Student: The target is an archease domain-containing protein from Bacteroidota.

Target sequence: MSQSELNDPIQTRSVISSKFIEPGFEYWFTNHEHIRSPFPSVIRNALKERTSIIFFEWIDGMKESELKAMKEDEFAEMFETILFNEALKLVDDEDQQLTISYPFLPRLGDQVNHSQHGKGHICSRKEIVSKENKKLFELSVLSQETGQTWATQFELLD

Starting minibinder: MKTLRWLLKKLEDPEIKELHEKVKNMSYEEAIEYLRKYAKEHPEKAIIVGFLAYNIFKQGPDYLMILLKDGTEIKMPLN

Modelled complex:
């Protein structure tokens, strides 16, 4: 952010809104070619308002020297952190919470194929913790070919 | 929290950047076969490899393909 933009509080808030808040919110609240929006539409207005308020509080809490030293990707990273944390507070559904926490994971309804179980779709998901404190995810798949549910697991790299 | 920030950080991992450099100039078929072999040998990286393949071939299919160690194939639509 330019030095002149940071030295004028009114101009600084307008620049931050147009550069980080509006584009960041639009990015995450629309589907993209590489990632689907993780947020339910009903929280759209509340999420934007809460995220904006907390983001500006974070900005207002910084010293001028800290603010001048901040890089654009640091602002974008903090905006995304606040956005996702507030979204988690606004939803009660466990599967929606899992989608917000891990927006890049397979979701309910995604198609699955397996040589023995055939084609199916993900019908439930859960996060589990192994004895070794590894983060594991279990997907339940309803087979189109057998009508039976089967499960598969995978681990996320730390 | 393991969100998009986590994913982007993992895509910058030196091992993943080397993988990217290895496959970025391959044809689509060559790169996908190489990445499928890599994902089978490193099953904990299956999700990250799926995103890497999509990022390289942005004009490819309308989905991400994730291959798990047990032979499960997951098709993640992009929209």
């Amino acid at each position: 952010m330019s030095q002149s933009e940071l030295n004028d509080p009114i101009q600084t808030r307008s620049v931050i809104s147009s550069k980080f808040i509006e584009p960041g919110f639009e990015y995450w609240f629309t589907n993209h070619e590489h990632i689907r929006s993780p947020f339910p539409s009903v929280i759209r207005n509340a999420l934007k308002e809460r995220t904006s308020i907390i983001f500006f509080e974070w900005i207002d809490g910084m010293k001028e020297s800290e603010l001048k030293a901040m890089k654009e990707d640091e602002f974008a990273e903090m905006f995304e952190t606040i956005l996702f944390n507030e979204a988690l507070k606004l939803v009660d559904d466990e599967d929606q919470q899992l989608t917000i926490s891990y927006p890049f994971l397979p979701r309910l309804g995604d198609q699955v194929n397996h040589s023995q179980h055939g084609k199916g779709h993900i019908c439930s998901r859960k996060e589990i913790v192994s004895k070794e404190n590894k983060k594991l995810f279990e997907l339940s798949v309803l087979s189109q070919e057998t009508g039976q549910t089967w499960a598969t697991q995978f681990e996320l790299l730390d | 929290m393991k969100t998009l920030r986590w994913l982007l950080k993992k895509l910058e991992d030196p091992e993943i950047k080397e993988l990217h450099e290895k496959v970025k100039n391959m044809s689509y078929e060559e790169a996908i076969e190489y990445l499928r072999k890599y994902a089978k040998e490193h099953p904990e990286k299956a999700i990250i490899v799926g995103f890497l393949a999509y990022n390289i071939f942005k004009q490819g299919p309308d989905y991400l393909m994730i291959l798990l160690k047990d032979g499960t194939e997951i098709k993640m639509p992009l929209n």

Tutor: All structures and outcomes here are predictions from a structural model, and none is verified by measurement.

Student: How would M1H/K2H/K75N change the binder's interaction with the target?

Tutor: It is predicted to weaken it. In the binder's opening loop, Met1 rests against the target's Phe84 and Ser101, whereas His1 only grazes Asn85. His2 keeps Lys2's contact with the target's Tyr102, adding Phe104 and a hydrogen bond to the Leu157 backbone. On the binder's second strand, Asn75 retains backbone pairing with the target's Gln111 but loses the packing against it. The lost packing may outweigh the gains, though no single mutation can be blamed.

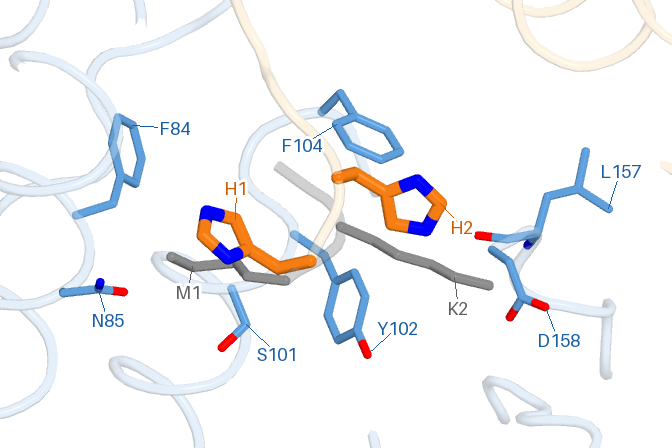
M1H and K2H near the target's Phe84, Tyr102, Phe104 and Leu157, with old side chains gray, new ones orange and target residues blue. These views use one predicted model apiece and draw its polar contacts as dashes; the discussion ignores those that don't recur across predictions.

Student: How would you characterise the impact of E44D/I47E/K75F on the bound state?

Tutor: The modelled bound state is destabilised. The binder's loop residue Glu44 touches the target's Leu157, and the shorter Asp44 does not. In the binder's fourth helix, Ile47 nestles against the target's Leu105 and Phe154. Glu47 keeps Phe154 and hydrogen bonds to the Glu155 backbone, but loses Leu105. Phe75 preserves the contacts with the target's Gln111. A charge on a hydrophobic patch is a plausible cost, although this variant doesn't isolate it.

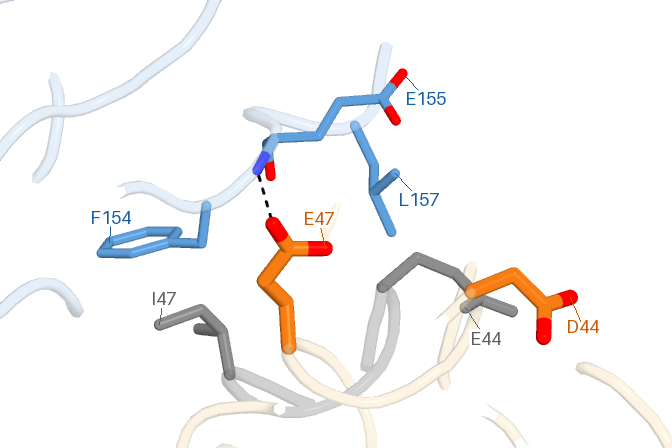
I47E and E44D beside the target's Phe154, Glu155 and Leu157, with the old binder laid onto the new pose.

Student: Estimate whether K45Y/D70E/K75I improves, impairs or maintains binding.

Tutor: It likely impairs it. Tyr45 and Ile75 keep their predecessors' contacts with the target's Leu157 and Gln111. In the loop between the binder's strands, Asp70 hydrogen bonds to the target's Thr152, while Glu70 keeps only the backbone bond to His114. The binder's Leu68 and Thr72 also lose packing in the target's Thr152 and Trp150 region, so the longer acid may unsettle this turn.

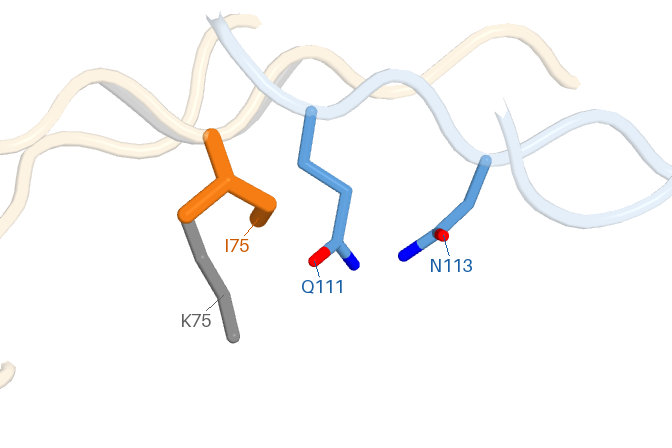
K75I beside the target's Gln111 and Asn113.

Student: Is Y54L likely to be harmful to binding?

Tutor: Yes, likely harmful. Tyr54, in the binder's fourth helix, lies against the target's loop residues Glu33 and His34. Leu54 only brushes Glu33, and a new salt bridge from the binder's Lys9 to the target's Glu77 doesn't compensate. Tyrosine's reach and polar tip probably suit this polar loop better.

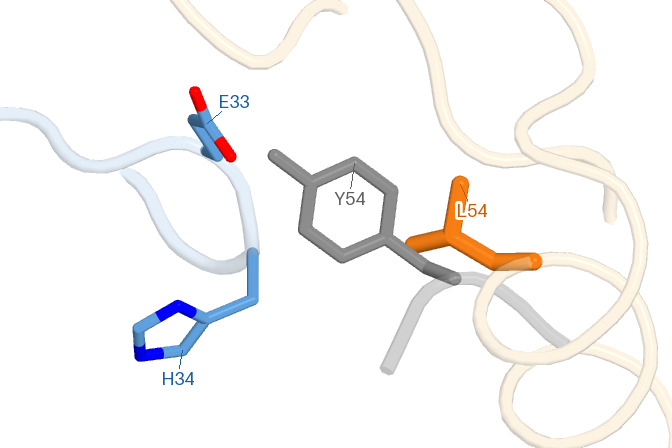
Y54L next to the target's Glu33 and His34.

Student: Does the T3N variant represent an improvement in binding to the target?

Tutor: No, predicted binding is about the same, so the baseline stays. Thr3, in the binder's opening loop, leans on the target's Phe84, while Asn3 only skims Glu80, Pro103 and Phe104. That threonine contact seems to matter little.

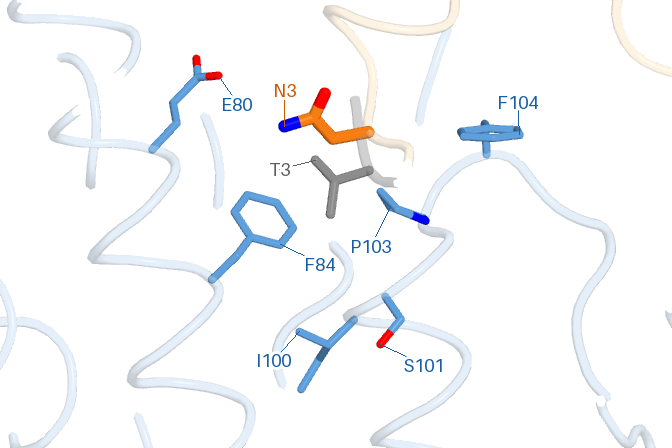
T3N among the target's Glu80, Phe84, Pro103 and Phe104.

Student: How would F51Y change the interaction with the target?

Tutor: It is predicted to strengthen it, and this variant becomes the baseline. Phe51, in the binder's fourth helix, sits against the target's Phe104. Tyr51 keeps that aromatic contact and adds a hydrogen bond to the target's His34 backbone, while the binder's Ile47 gains contact with the target's Pro106. The hydroxyl probably helps by finding a polar partner without sacrificing the ring.

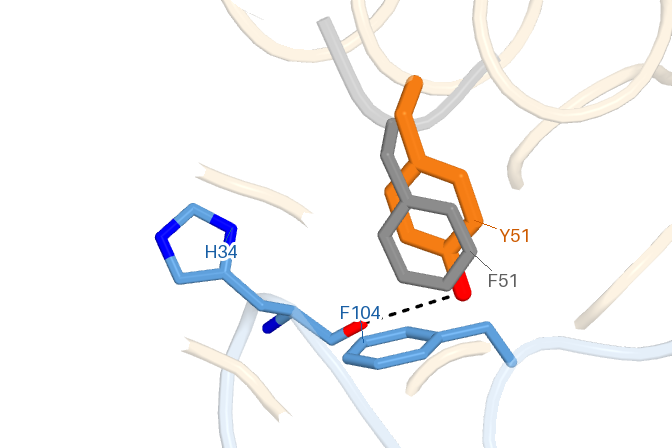
F51Y with the target's His34 and Phe104.

Student: What is the impact of H20K on the bound state?

Tutor: The modelled bound state is essentially unaltered, and the baseline stays. Position 20 is in the binder's second helix, where neither residue makes lasting contact with the target. Some packing against the target's Pro106 and Gln111 drops away elsewhere, with no apparent cost.

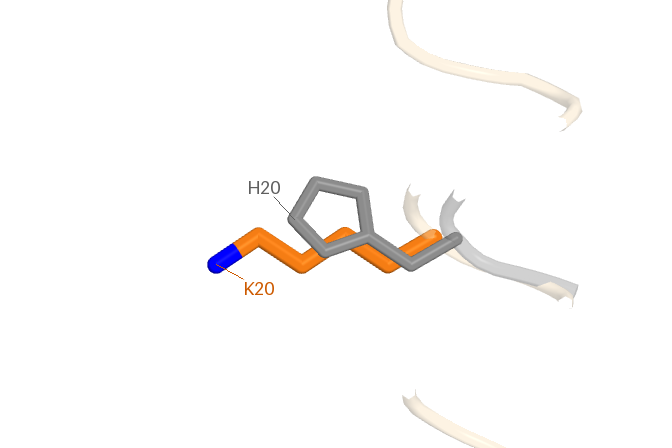
H20K, with no target residue close enough to be drawn.

Student: Estimate whether D13N/E44I/Y51Q improves, impairs or maintains binding.

Tutor: It likely impairs it. The binder's loop position 13 stays off the interface. Ile44 trades Glu44's contacts with the target's Glu155 and Leu157 for Phe154. Gln51 loses both the packing against the target's Phe104 and the bond to His34, and the binder's Lys2 loses its backbone pairing with the target's Ser101. Removing the ring is a reasonable suspect, but the effects can't be separated.

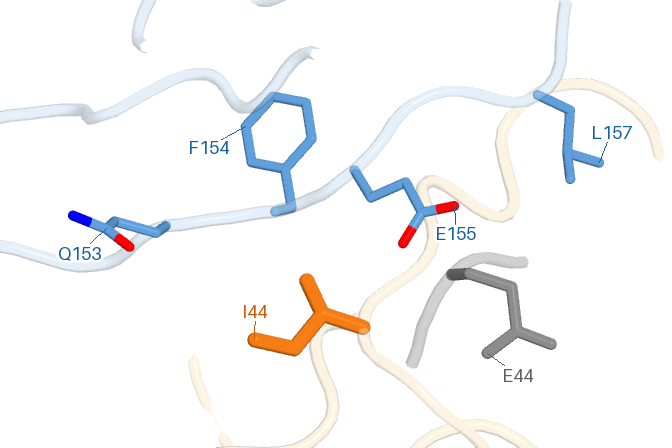
E44I near the target's Phe154, Glu155 and Leu157.

Student: Is T72Q likely to harm binding?

Tutor: Yes, likely very harmful. Thr72, on the binder's second strand, fits against the target's Trp150 and Thr152. With Gln72, no reliable bound arrangement emerges, so there are no new contacts to read. Threonine is compact and favors strands, and a longer, flexible side chain may not fit here.

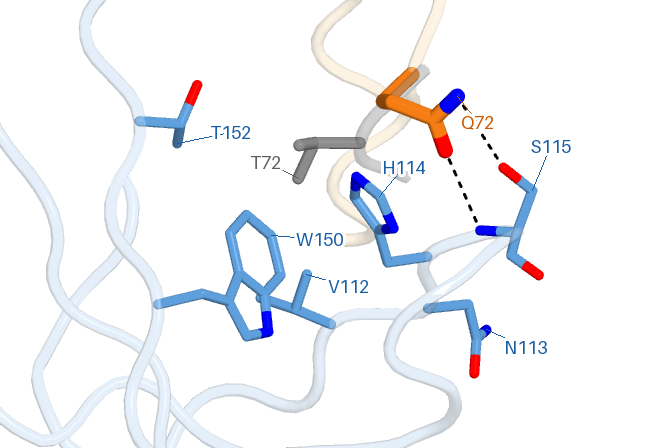
T72Q near the target's His114, Trp150 and Thr152.

Student: Does M1L/W6I/I74W represent an improvement in binding?

Tutor: No, it is a large predicted regression, leaving the binder's placement uncertain. In the baseline, Met1 touches the target's Phe84, Asn85 and Ser101. Trp6, in the binder's first helix, covers the target's Phe104 and Leu156, and Ile74, on the second strand, meets Pro106. Shrinking Trp6 could strip hydrophobic contact and enlarging Ile74 could crowd the paired strands, but neither is tested alone.

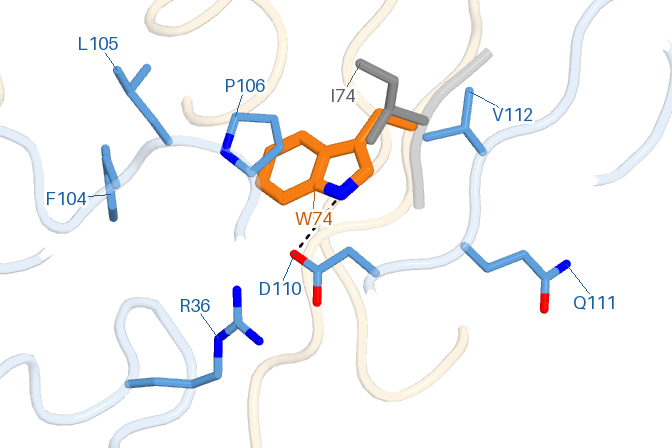
I74W near the target's Leu105, Pro106 and Val112.

Student: How would L4Q/G71K/I74V change the interaction?

Tutor: It is predicted to weaken it greatly, and no dependable complex emerges. Leu4, in the binder's first helix, lies against the target's Tyr27, Trp28 and His34, an aromatic patch that probably suits glutamine poorly. Gly71 begins the binder's second strand, just beside the target's Asn113 and His114, where lysine may strain the turn. Val74 offers the target's Pro106 less surface than isoleucine. Any of these could contribute.

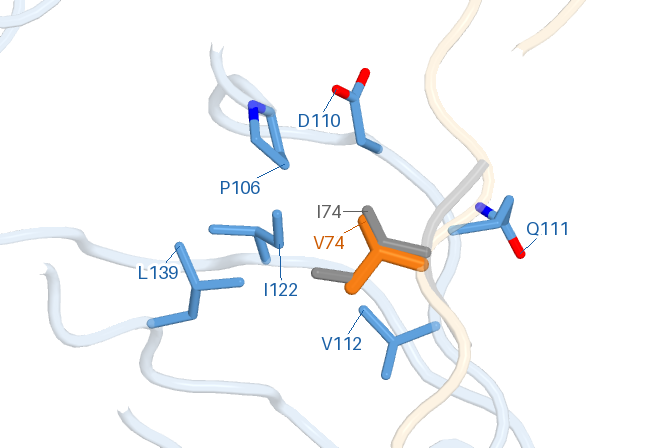
I74V near the target's Pro106, Val112, Ile122 and Leu139.

Student: How would you characterise the impact of L4M/R5V/D70N on the bound state?

Tutor: It is strongly destabilised in the prediction, with no trustworthy placement. Met4 remains hydrophobic but is more flexible than the leucine facing the target's Trp28. Arg5, in the same binder helix, touches the target's Ala76 and Glu77 and forms a salt bridge with Glu80, which valine cannot do. Asn70 removes the charge from the residue bonded to the target's Thr152. The salt bridge is an obvious loss, though its share is unknown.

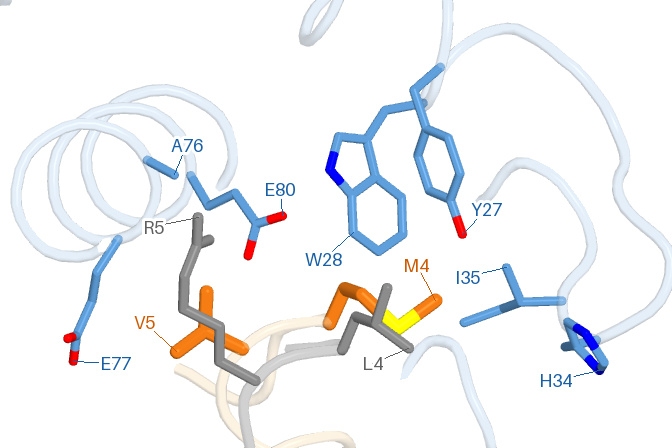
L4M and R5V near the target's Tyr27, Trp28, Glu77 and Glu80.

Student: Estimate whether M76R improves, impairs or maintains binding.

Tutor: It likely impairs it. Met76, on the binder's second strand, rests on the target's Leu105 and Pro106. Arg76 leaves them and lies against the target's Arg36, which loses its contact with the binder's Pro77. Exchanging hydrophobic packing for neighboring positive charges probably explains the decline.

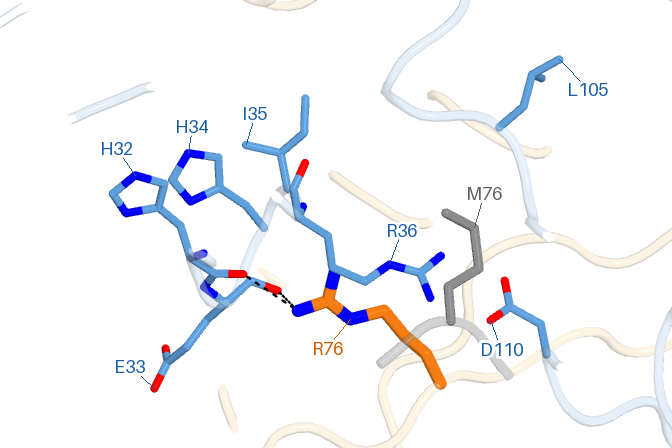
M76R near the target's Arg36 and Leu105.

Student: Is K10F likely to be harmful to binding?

Tutor: Yes, likely very harmful. Lys10, in the binder's first helix, hydrogen bonds to the backbone of the target's Asp158. Phe10 touches the target's Leu157 but cannot make that bond, and the binder's Lys2 and Trp6 lose contact with the target's Leu156. Lysine's positive tip may hold this acidic end of the chain in place.

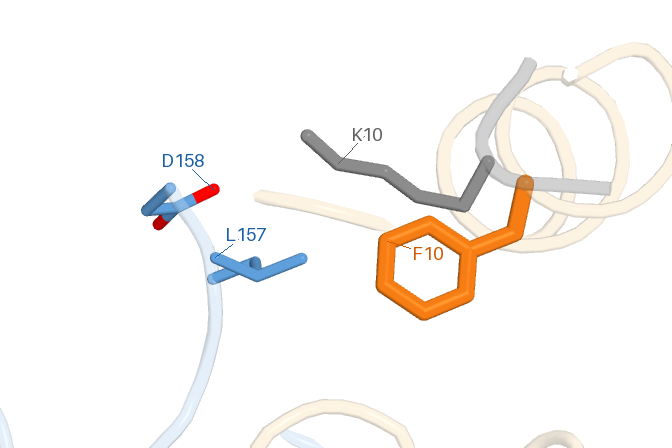
K10F beside the target's Leu157 and Asp158.

Student: Does the T3S/L4I/Q59E variant represent an improvement in binding?

Tutor: Yes, a predicted improvement, and it becomes the baseline. Ser3, like Thr3, only brushes the target's Glu80 and Phe104. Ile4 keeps the target's Trp28 but gives up Tyr27 and His34, and the binder's loop position 59 stays clear of the target. The binder's Lys10 gains contact with the target's Leu157, while Lys75 loses packing against Gln111. These contacts don't explain the gain or single out a mutation.

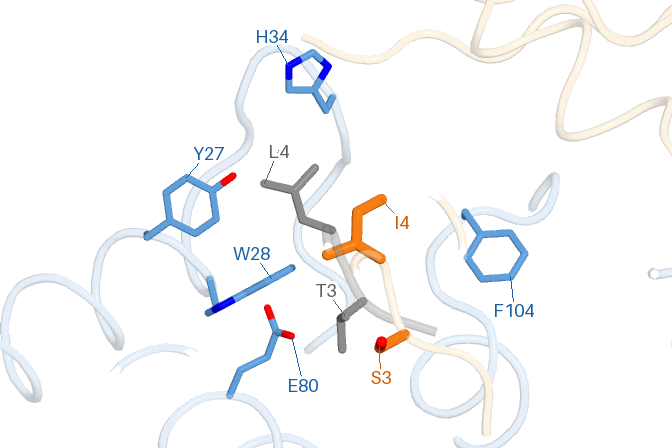
L4I and T3S near the target's Trp28, Glu80 and Phe104.

Student: How would M65L change the interaction with the target?

Tutor: It is predicted to strengthen it, so it is carried forward. Neither residue at this position in the binder's first strand holds a contact with the target. Elsewhere, the binder's Ile4 gains the target's Phe104 and Thr72 gains Thr152, while Lys45 loses Leu157. The effect is presumably indirect, perhaps through the binder's own packing.

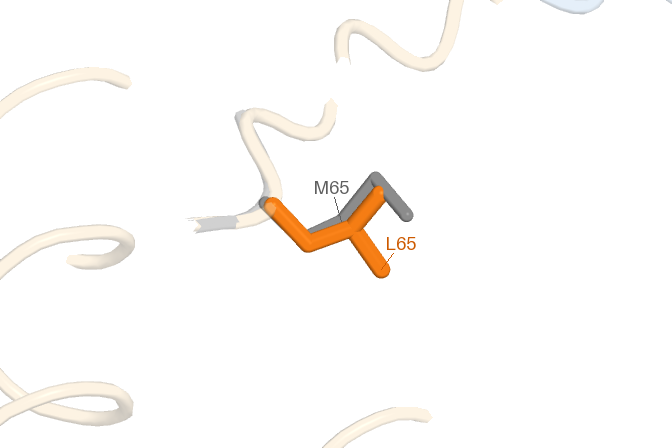
M65L, with no target residue near enough to be drawn.

Student: Which design is best overall?

Tutor: The one carrying T3S/L4I/F51Y/Q59E/M65L. Its predicted binding is far better than the starting design's, and its interface is modelled with confidence.

Final sequence: MKSIRWLLKKLEDPEIKELHEKVKNMSYEEAIEYLRKYAKEHPEKAIIVGYLAYNIFKEGPDYLLILLKDGTEIKMPLN

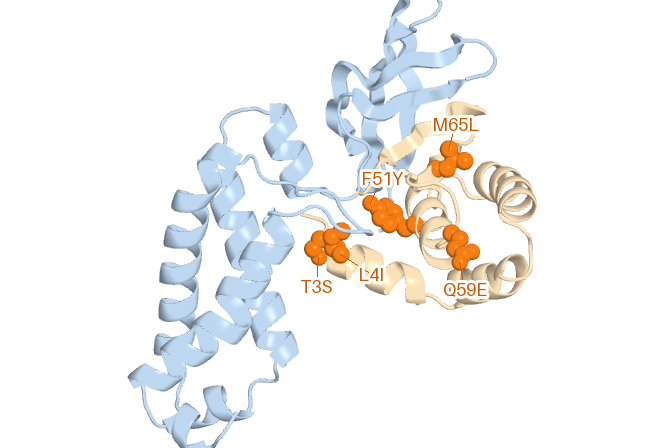
The whole final complex, with the target pale blue, the binder pale orange and side chains that differ from the start as orange spheres.

Student: What does this target want from a binder?

Tutor: The predictions favor hydrophobic cover for the target's Phe104, Leu105 and Pro106, supplied by the binder's Ile4, Trp6, Leu7, Ile47, Tyr51, Ile74 and Met76. At binder position 51 they favor a ring with a hydroxyl, although in the final model its hydrogen bond goes to the backbone of the target's Phe104 instead of His34.

They also favor a binder strand paired through its backbone with the target's Gln111 and Asn113, with compact Thr72 against Trp150 and Thr152, and Asp70 bonded to Thr152. Around the edges, the binder's Lys10 reaches the target's Asp158, Tyr54 meets Glu33, and Arg5 forms salt bridges with Asp73 and Glu80.

Single mutations argue against glutamine at binder position 72, phenylalanine at 10, leucine at 54 and arginine at 76, beside the target's Arg36. Combined mutations suggest, less firmly, keeping positions 4 and 47 nonpolar and preserving Arg5, Trp6, Asp70 and Ile74. Positions 3 and 20 tolerate the substitutions tried, while Leu65 shows that a residue away from the interface can still improve predicted binding.